A minibinder for a Bacteroidales response regulator receiver domain

The starting design is an 86-residue helical minibinder, modelled with three of its helices against its target, a response regulator receiver domain protein from Bacteroidales. None of these binders has been made or tested, so every structure and binding effect here is a prediction.

Target sequence: MIRLLLVEDDANLCYIIRGGLEDMIGGYEIMTADNGEAGLRIWKETHPDVIVADIEMPVMDGYEMVRRIRETDDVTPILFTSGRVSPKDVVKGYELGVNNYIKTLLSRKSG

Starting design: MKIIEKVEREAKEKPSPQDDAYYYQLQLFRELGMSEEEMEKLFEIMGKRADRQFKKAKKNGKKPSAIEALFEIVAFLSELLEKEEQ

Co-folded model of the target and the binder:
């Protein structure tokens, strides 16, 4: 069982990811947070196996969340998802310590 | 052999989840218009980070399968989210 922390404020994207990982593949237990501050709290409290996080989130964005995690944890794999990416954004994420990126049109503004 | 050429070859021959994940990452970098030099640097960072994380997890008694799960997640979600757009 892989414990995945999903930090994403788009409920539709959360539903799709949960359905894919928990229902189609299996072997994943998903915990959710809807902003970077909540993500930090759950990461600290539960020590997930893998983190999947959106970059653009209220309260605290993905970059700041990852920066704080990487101050003490360089082992937990982190995947960014984003609907808006640029070469500079991708390089910044890798330099901060993320493992991979997925570009998603589903993280566009809901509506 | 350049890392980019290896990524393309491995994705065609008998891809593992890691091979697929790297292939989807290559497609993203090309879509963004990154130079081959930039892409080679990022793939080097990705590979070294994943290898180091795998070795550290094993030495510390943590789940080395977390890195393998990461690659499975990247490959699956890349395919899933691509299909949802089409």
């Amino acid at each position: 069982m892989i414990r995945l922390l999903l930090v994403e404020d788009d409920a539709n994207l959360c539903y799709i990811i949960r359905g894919g990982l928990e229902d189609m593949i299996g072997g994943y237990e998903i915990m959710t947070a809807d902003n970077g501050e909540a993500g930090l709290r759950i990461w600290k409290e539960t020590h997930p196996d893998v983190i999947v996080a959106d970059i653009e989130m209220p309260v605290m964005d993905g970059y700041e969340m990852v920066r704080r995690i990487r101050e003490t944890d360089d082992v937990t794999p982190i995947l960014f998802t984003s609907g808006r990416v640029s070469p500079k954004d991708v390089v910044k994420g890798y330099e901060l310590g993320v493992n991979n990126y997925i570009k998603t049109l589903l993280s566009r503004k809901s509506g | 052999m350049k890392i980019i050429e290896k990524v393309e070859r491995e994705a065609k021959e008998k891809p593992s989840p890691q091979d697929d994940a790297y292939y989807y990452q290559l497609q993203l970098f090309r879509e963004l218009g990154m130079s081959e030099e930039e892409m080679e640097k990022l793939f080097e960072i990705m590979g070294k980070r994943a290898d180091r994380q795998f070795k550290k997890a094993k030495k510390n008694g943590k789940k080395p399968s977390a890195i393998e799960a990461l690659f499975e997640i990247v490959a699956f979600l890349s395919e899933l989210l691509e299909k949802e757009e089409q």

The binder's fourth helix lies along a largely hydrophobic surface that includes the target's Ile17, Leu21, Ile25 and Leu79. Its second and third helices meet around the target's Tyr94, and the third continues toward Asp74. Each step alters the parent sequence, meaning the best binder so far, and substituted residues always belong to the binder.

1. What happens with asparagine in place of Leu81, a fourth-helix residue resting against the target's Leu13 and Leu106? The variant outperforms the start in silico and becomes the parent sequence. Asn81 hydrogen-bonds to the target backbone at Lys103 and Leu105. Exposed backbone offers polar partners that leucine cannot use, which probably explains the gain.

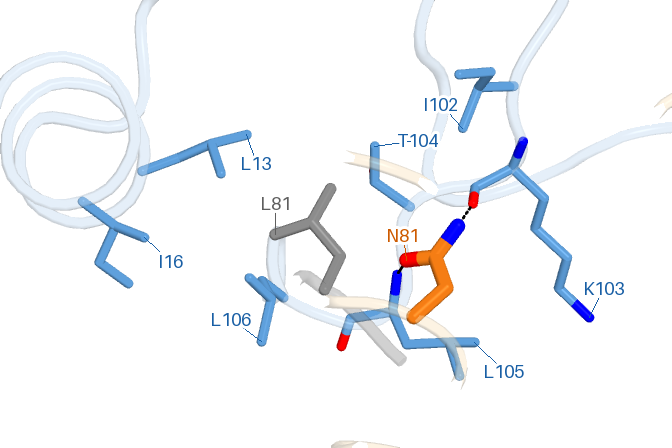
Asparagine in place of Leu81 near the target's Leu13, Lys103, Leu105 and Leu106, with the old side chain gray, the new one orange and target residues blue. In every panel, a dashed line is a polar contact in that particular model; a bond that most other predictions lack is treated as absent in the text.

2. How does isoleucine fare in place of Leu32, which lies in the second helix against the target's Val85, Ser86 and Pro87? The substitution is predicted to be harmless but no improvement, so leucine stays. Ile32 trades the target's Ser86 for Val90, suggesting that either isomer covers this patch adequately.

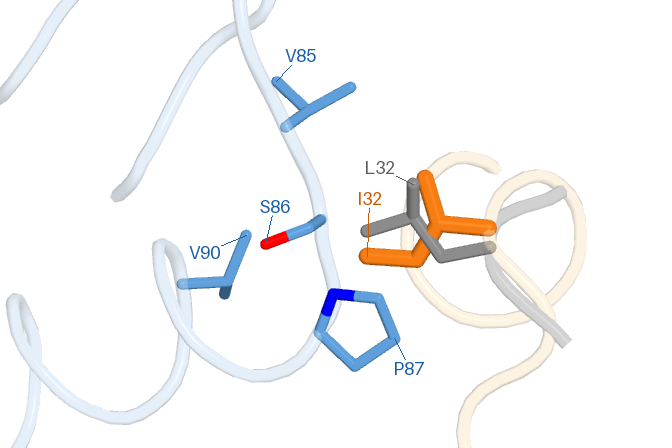
Isoleucine in place of Leu32, with the target's Val85, Ser86, Pro87 and Val90.

3. Phe76, in the fourth helix, covers the target's Ile17, Gly20, Leu21 and Ile25, so what does proline do in its place? It is expected to hurt, and is dropped. Pro76 reaches only the target's Met24 and Ile25, and the binder's Glu72 loses its hydrogen bond to the target's Tyr28. Proline covers less surface and lacks the backbone NH that a helix uses, and both may matter.

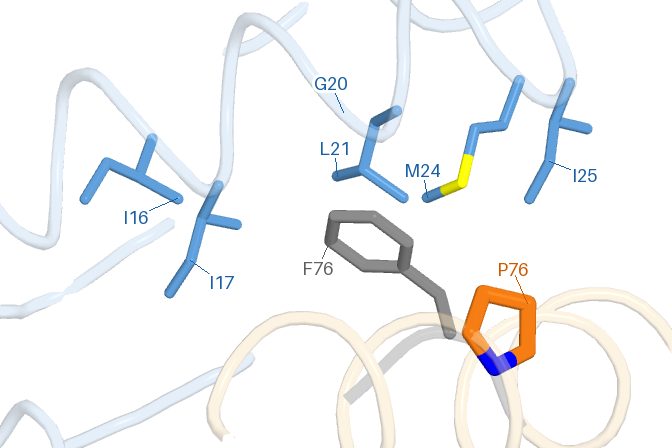
Proline in place of Phe76, with the target's Ile17, Gly20, Leu21, Met24 and Ile25.

4. What about methionine in place of that same Phe76, together with proline in place of Ser65, a loop residue that only grazes the target's Ile2? The calculation favors the pair, and both are carried forward. Met76 retains the target's Gly20, Leu21 and Ile25, while Pro65 settles against its Val75 and Pro77. Flexible methionine may fit the helical surface well, and proline may steady the loop, but their contributions cannot be separated.

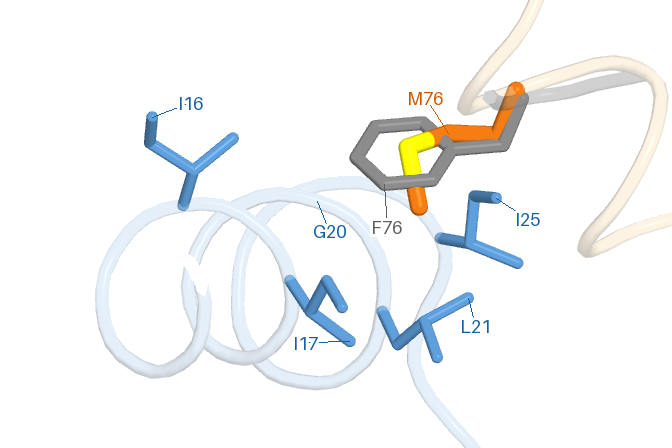
Methionine in place of Phe76, with the target's Ile17, Gly20, Leu21 and Ile25.

5. Val74, also in the fourth helix, touches the target's Leu79, Asn100 and Ile102; what follows from serine in its place? This substitution is expected to enhance affinity and joins the parent sequence. Ser74 still meets the target's Leu79 and now hydrogen-bonds to its Asn100, which the binder's Phe71 also comes to touch. A small hydroxyl group seems to suit this amide neighbor better than a methyl does.

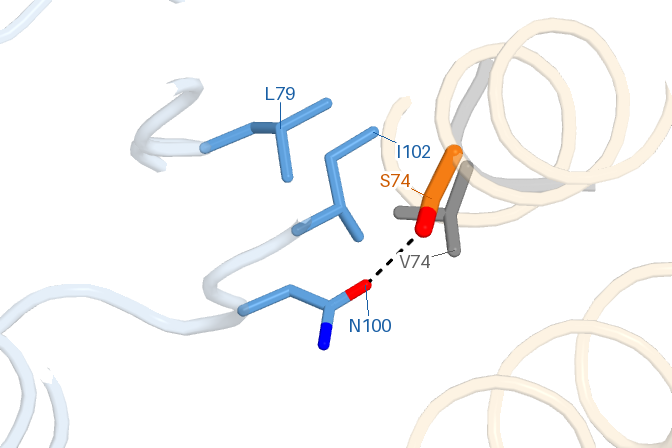
Serine in place of Val74, with the target's Leu79, Asn100 and Ile102.

6. What is the effect of methionine in place of Gln25, which hydrogen-bonds from the second helix to the target's Tyr94, Asn100 and Tyr101 backbone? It is expected to reduce affinity sharply, so glutamine remains. Met25 touches the same three residues but bonds to none. Similar length evidently cannot make up for leaving those polar groups without their partner.

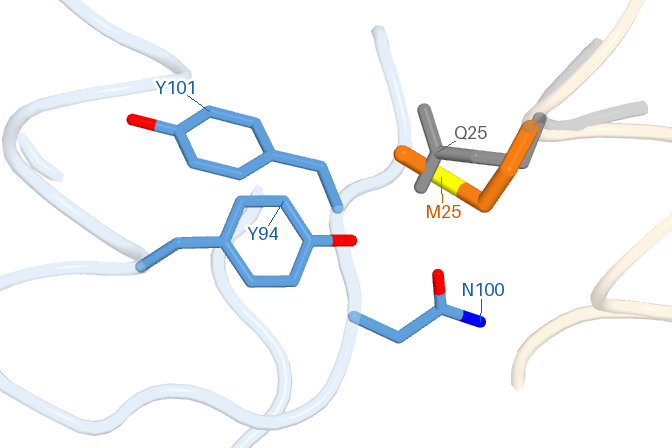
Methionine in place of Gln25, with the target's Tyr94, Asn100 and Tyr101.

7. Leu70 reaches from the fourth helix to the target's Val50, Pro77, Ile78, Leu79 and Asn99, so how does alanine do in its place? The variant underperforms in silico and is set aside. Ala70 touches only the target's Pro77, presumably leaving a mostly hydrophobic hollow unfilled.

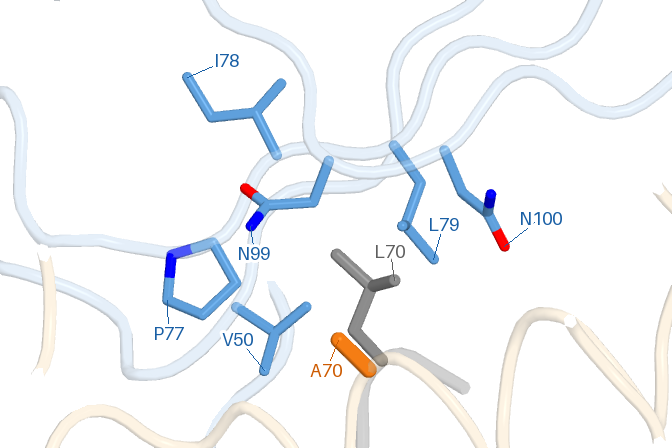
Alanine in place of Leu70, with the target's Val50, Pro77, Ile78, Leu79 and Asn99.

8. And serine in place of Leu70, combined with alanine in place of Lys56, the third-helix residue that touches the target's Val75 and forms a salt bridge with its Asp74? The calculation strongly disfavors this pair, and neither is kept. Ser70 reaches just the target's Val50 and Pro77, and Ala56 gives up the salt bridge. The previous step makes lost packing at position 70 a likely contributor, though the penalty cannot be apportioned.

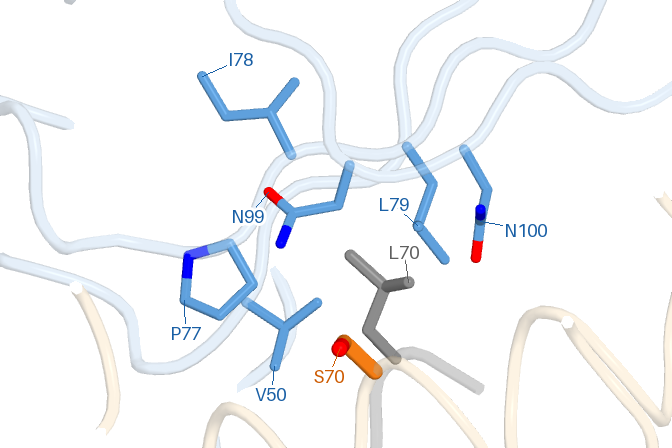
Serine in place of Leu70, with the target's Val50, Pro77, Ile78, Leu79 and Asn99.

9. In the third helix, Met46 leans on the target's Tyr94, and Arg49 hydrogen-bonds to the target backbone at Tyr94 and Val98. What comes of phenylalanine in place of Met46 and glutamine in place of Arg49? Together they are predicted to be harmful, leaving the parent sequence unchanged. Phe46 still meets the target's Tyr94, while Gln49 bonds to the backbone of its Gly97 instead. The rigid ring or the shorter, uncharged side chain could be responsible; the contacts do not say which.

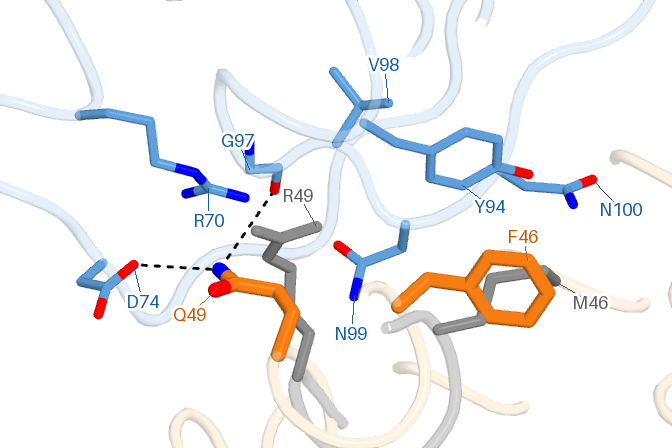
Phenylalanine in place of Met46 and glutamine in place of Arg49, with the target's Tyr94, Gly97 and Val98.

10. What if lysine stands in place of Leu70, over the hollow around the target's Val50 and Leu79, and valine in place of Leu77, which touches the target's Ile17 and Ile102? This variant underperforms badly in silico and is discarded. Lys70 hydrogen-bonds to the target's Asn100 but keeps only Leu79 of its former partners, and Val77 exchanges the target's Ile17 for Thr104. One new bond probably cannot repay the lost hydrophobic packing, although neither substitution is tested alone.

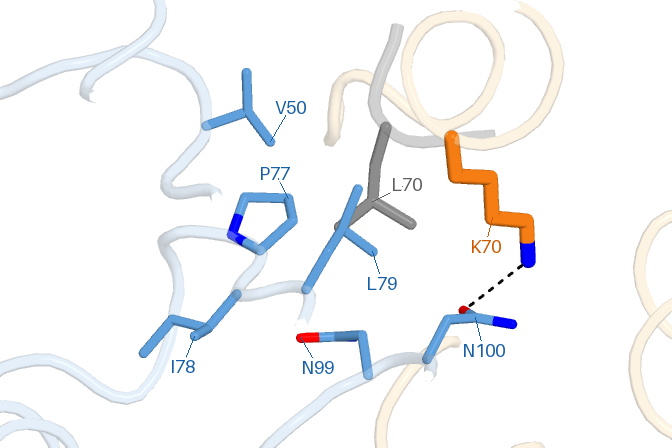
Lysine in place of Leu70, with the target's Val50, Pro77, Leu79 and Asn100.

11. Gln53, in the third helix, hydrogen-bonds to the target's Asn99 and to its backbone at Asp74 and Val75. How does asparagine behave in its place? It is expected to hurt a great deal, and is not adopted. Asn53 rests on the target's Val75 and Pro77 with none of those bonds. The amide is the same, but with one carbon fewer it apparently falls short of its partners.

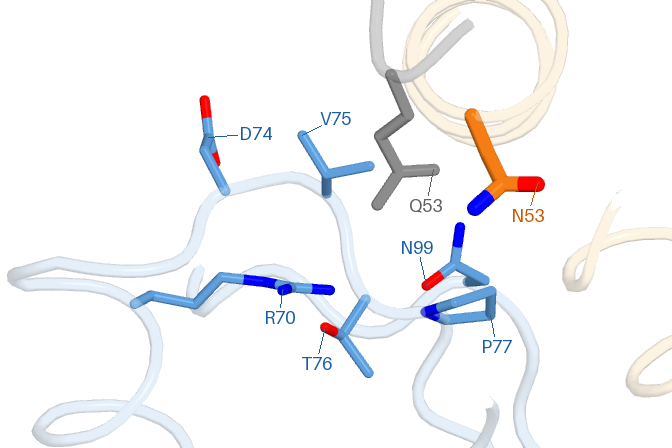
Asparagine in place of Gln53, with the target's Asp74, Val75, Pro77 and Asn99.

12. What does the calculation make of phenylalanine in place of Asn81, now bonded to the target backbone at Lys103 and Leu105? The substitution is heavily disfavored, so asparagine stays. Phe81 contacts the target's Leu13, Ile102 and Thr104 but forfeits both bonds. Since leucine also trails asparagine here, hydrogen bonding seems more valuable than hydrophobic bulk.

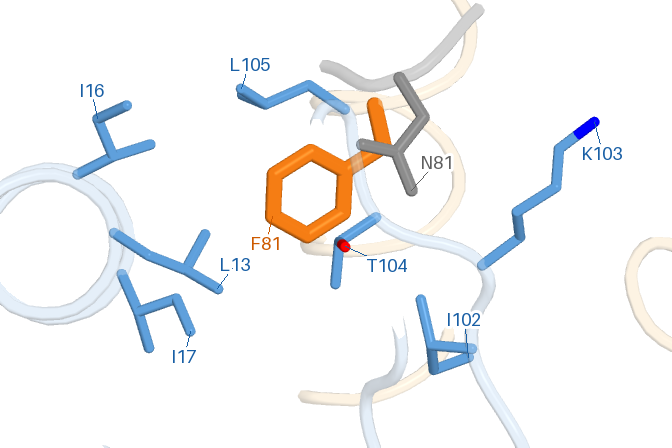
Phenylalanine in place of Asn81, with the target's Leu13, Ile102, Lys103, Thr104 and Leu105.

13. How does lysine compare in place of Arg49, with its bonds to the target backbone at Tyr94 and Val98? The predicted effect is about neutral, and arginine is retained. Lys49 bonds instead to the backbone of the target's Asp74, near the like charge of its Arg70. Arginine's particular bonds therefore appear replaceable, at least by another long, positive side chain.

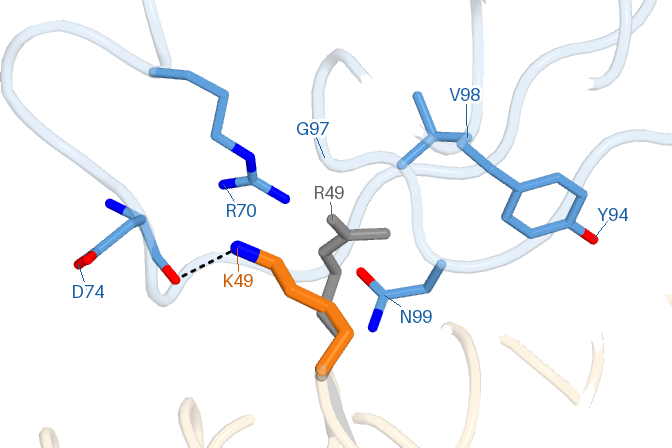
Lysine in place of Arg49, with the target's Arg70, Asp74, Tyr94 and Val98.

14. Ala66 sits in the loop before the fourth helix, against the target's Asp49; what does valine do in its place? A large reduction in affinity is predicted, and the substitution is dropped. Val66 adds contacts with the target's Val50 and Pro77, but the binder's Arg49 and Gln53 lose hydrogen bonds to the target backbone. The branched side chain may crowd a tight spot and shift its neighbors.

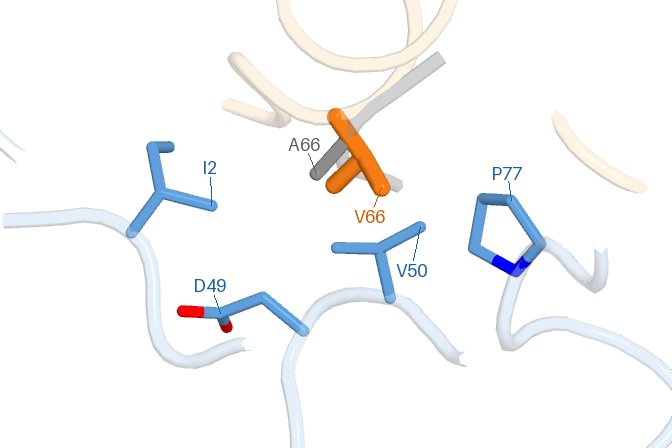
Valine in place of Ala66, with the target's Asp49, Val50 and Pro77.

15. What happens with glutamine in place of Lys56, the salt-bridge partner of the target's Asp74? The variant performs about as well in silico, and the parent sequence stands. Gln56 touches only the target's Val75. The salt bridge seems to contribute little, which points further toward position 70 in step 8 without proving it.

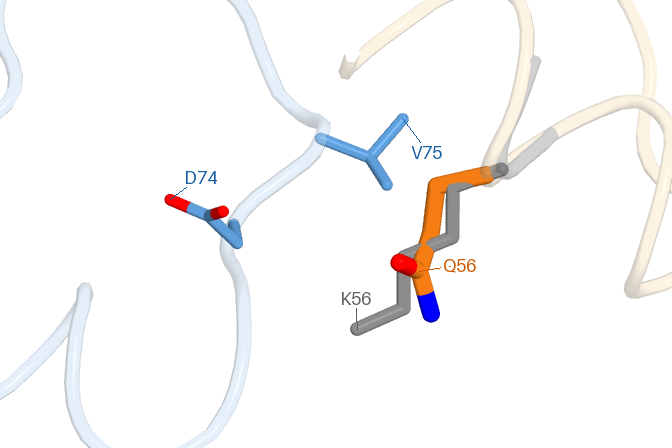
Glutamine in place of Lys56, with the target's Asp74 and Val75.

16. Leu42, in the third helix, lies against the target's Val91 and Tyr94, so what does histidine bring in its place? It is predicted to be very harmful and is not kept. His42 loses the target's Tyr94, and the binder's Gln25 loses its bond to the target's Asn100. A polar, rigid ring probably fits this hydrophobic patch poorly and disturbs the network beside it.

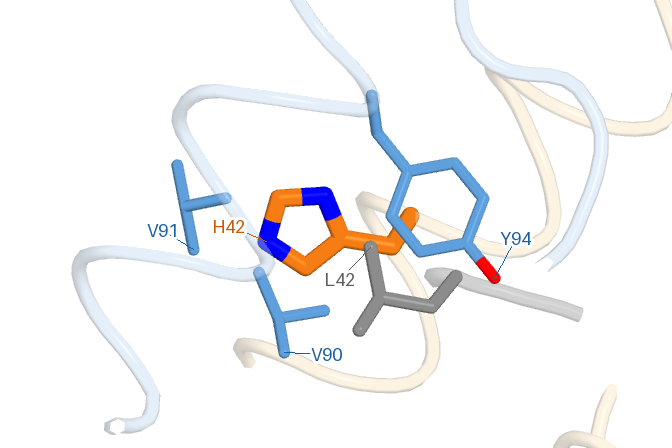
Histidine in place of Leu42, with the target's Val90, Val91 and Tyr94.

The best design overall is the one from step 5, carrying Pro65, Ser74, Met76 and Asn81. It far outperforms the start in silico, and its interface is predicted with confidence.

Final design: MKIIEKVEREAKEKPSPQDDAYYYQLQLFRELGMSEEEMEKLFEIMGKRADRQFKKAKKNGKKPPAIEALFEISAMLSELNEKEEQ

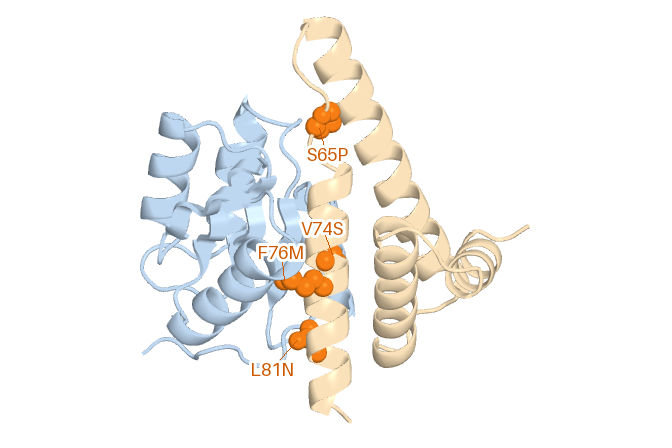
The final complex, with the target pale blue, the binder pale orange and the side chains that differ from the start as orange spheres.

What does this target want from a binder? The predictions favor leucine at binder position 70, filling the hollow by the target's Val50 and Leu79, and at position 42, against its Val91 and Tyr94. They also favor methionine at 76 together with proline at 65. Where the target presents polar groups, they favor hydrogen-bonding side chains of suitable reach: the binder's Gln25, Gln53, Ser74 and Asn81. There is some latitude at binder positions 32, 49 and 56, which tolerate isoleucine, lysine and glutamine respectively. The calculations advise against hydrophobic replacements at 25 or 81, shortening 53 or 70, histidine at 42, proline within the helix at 76, and added bulk at 66.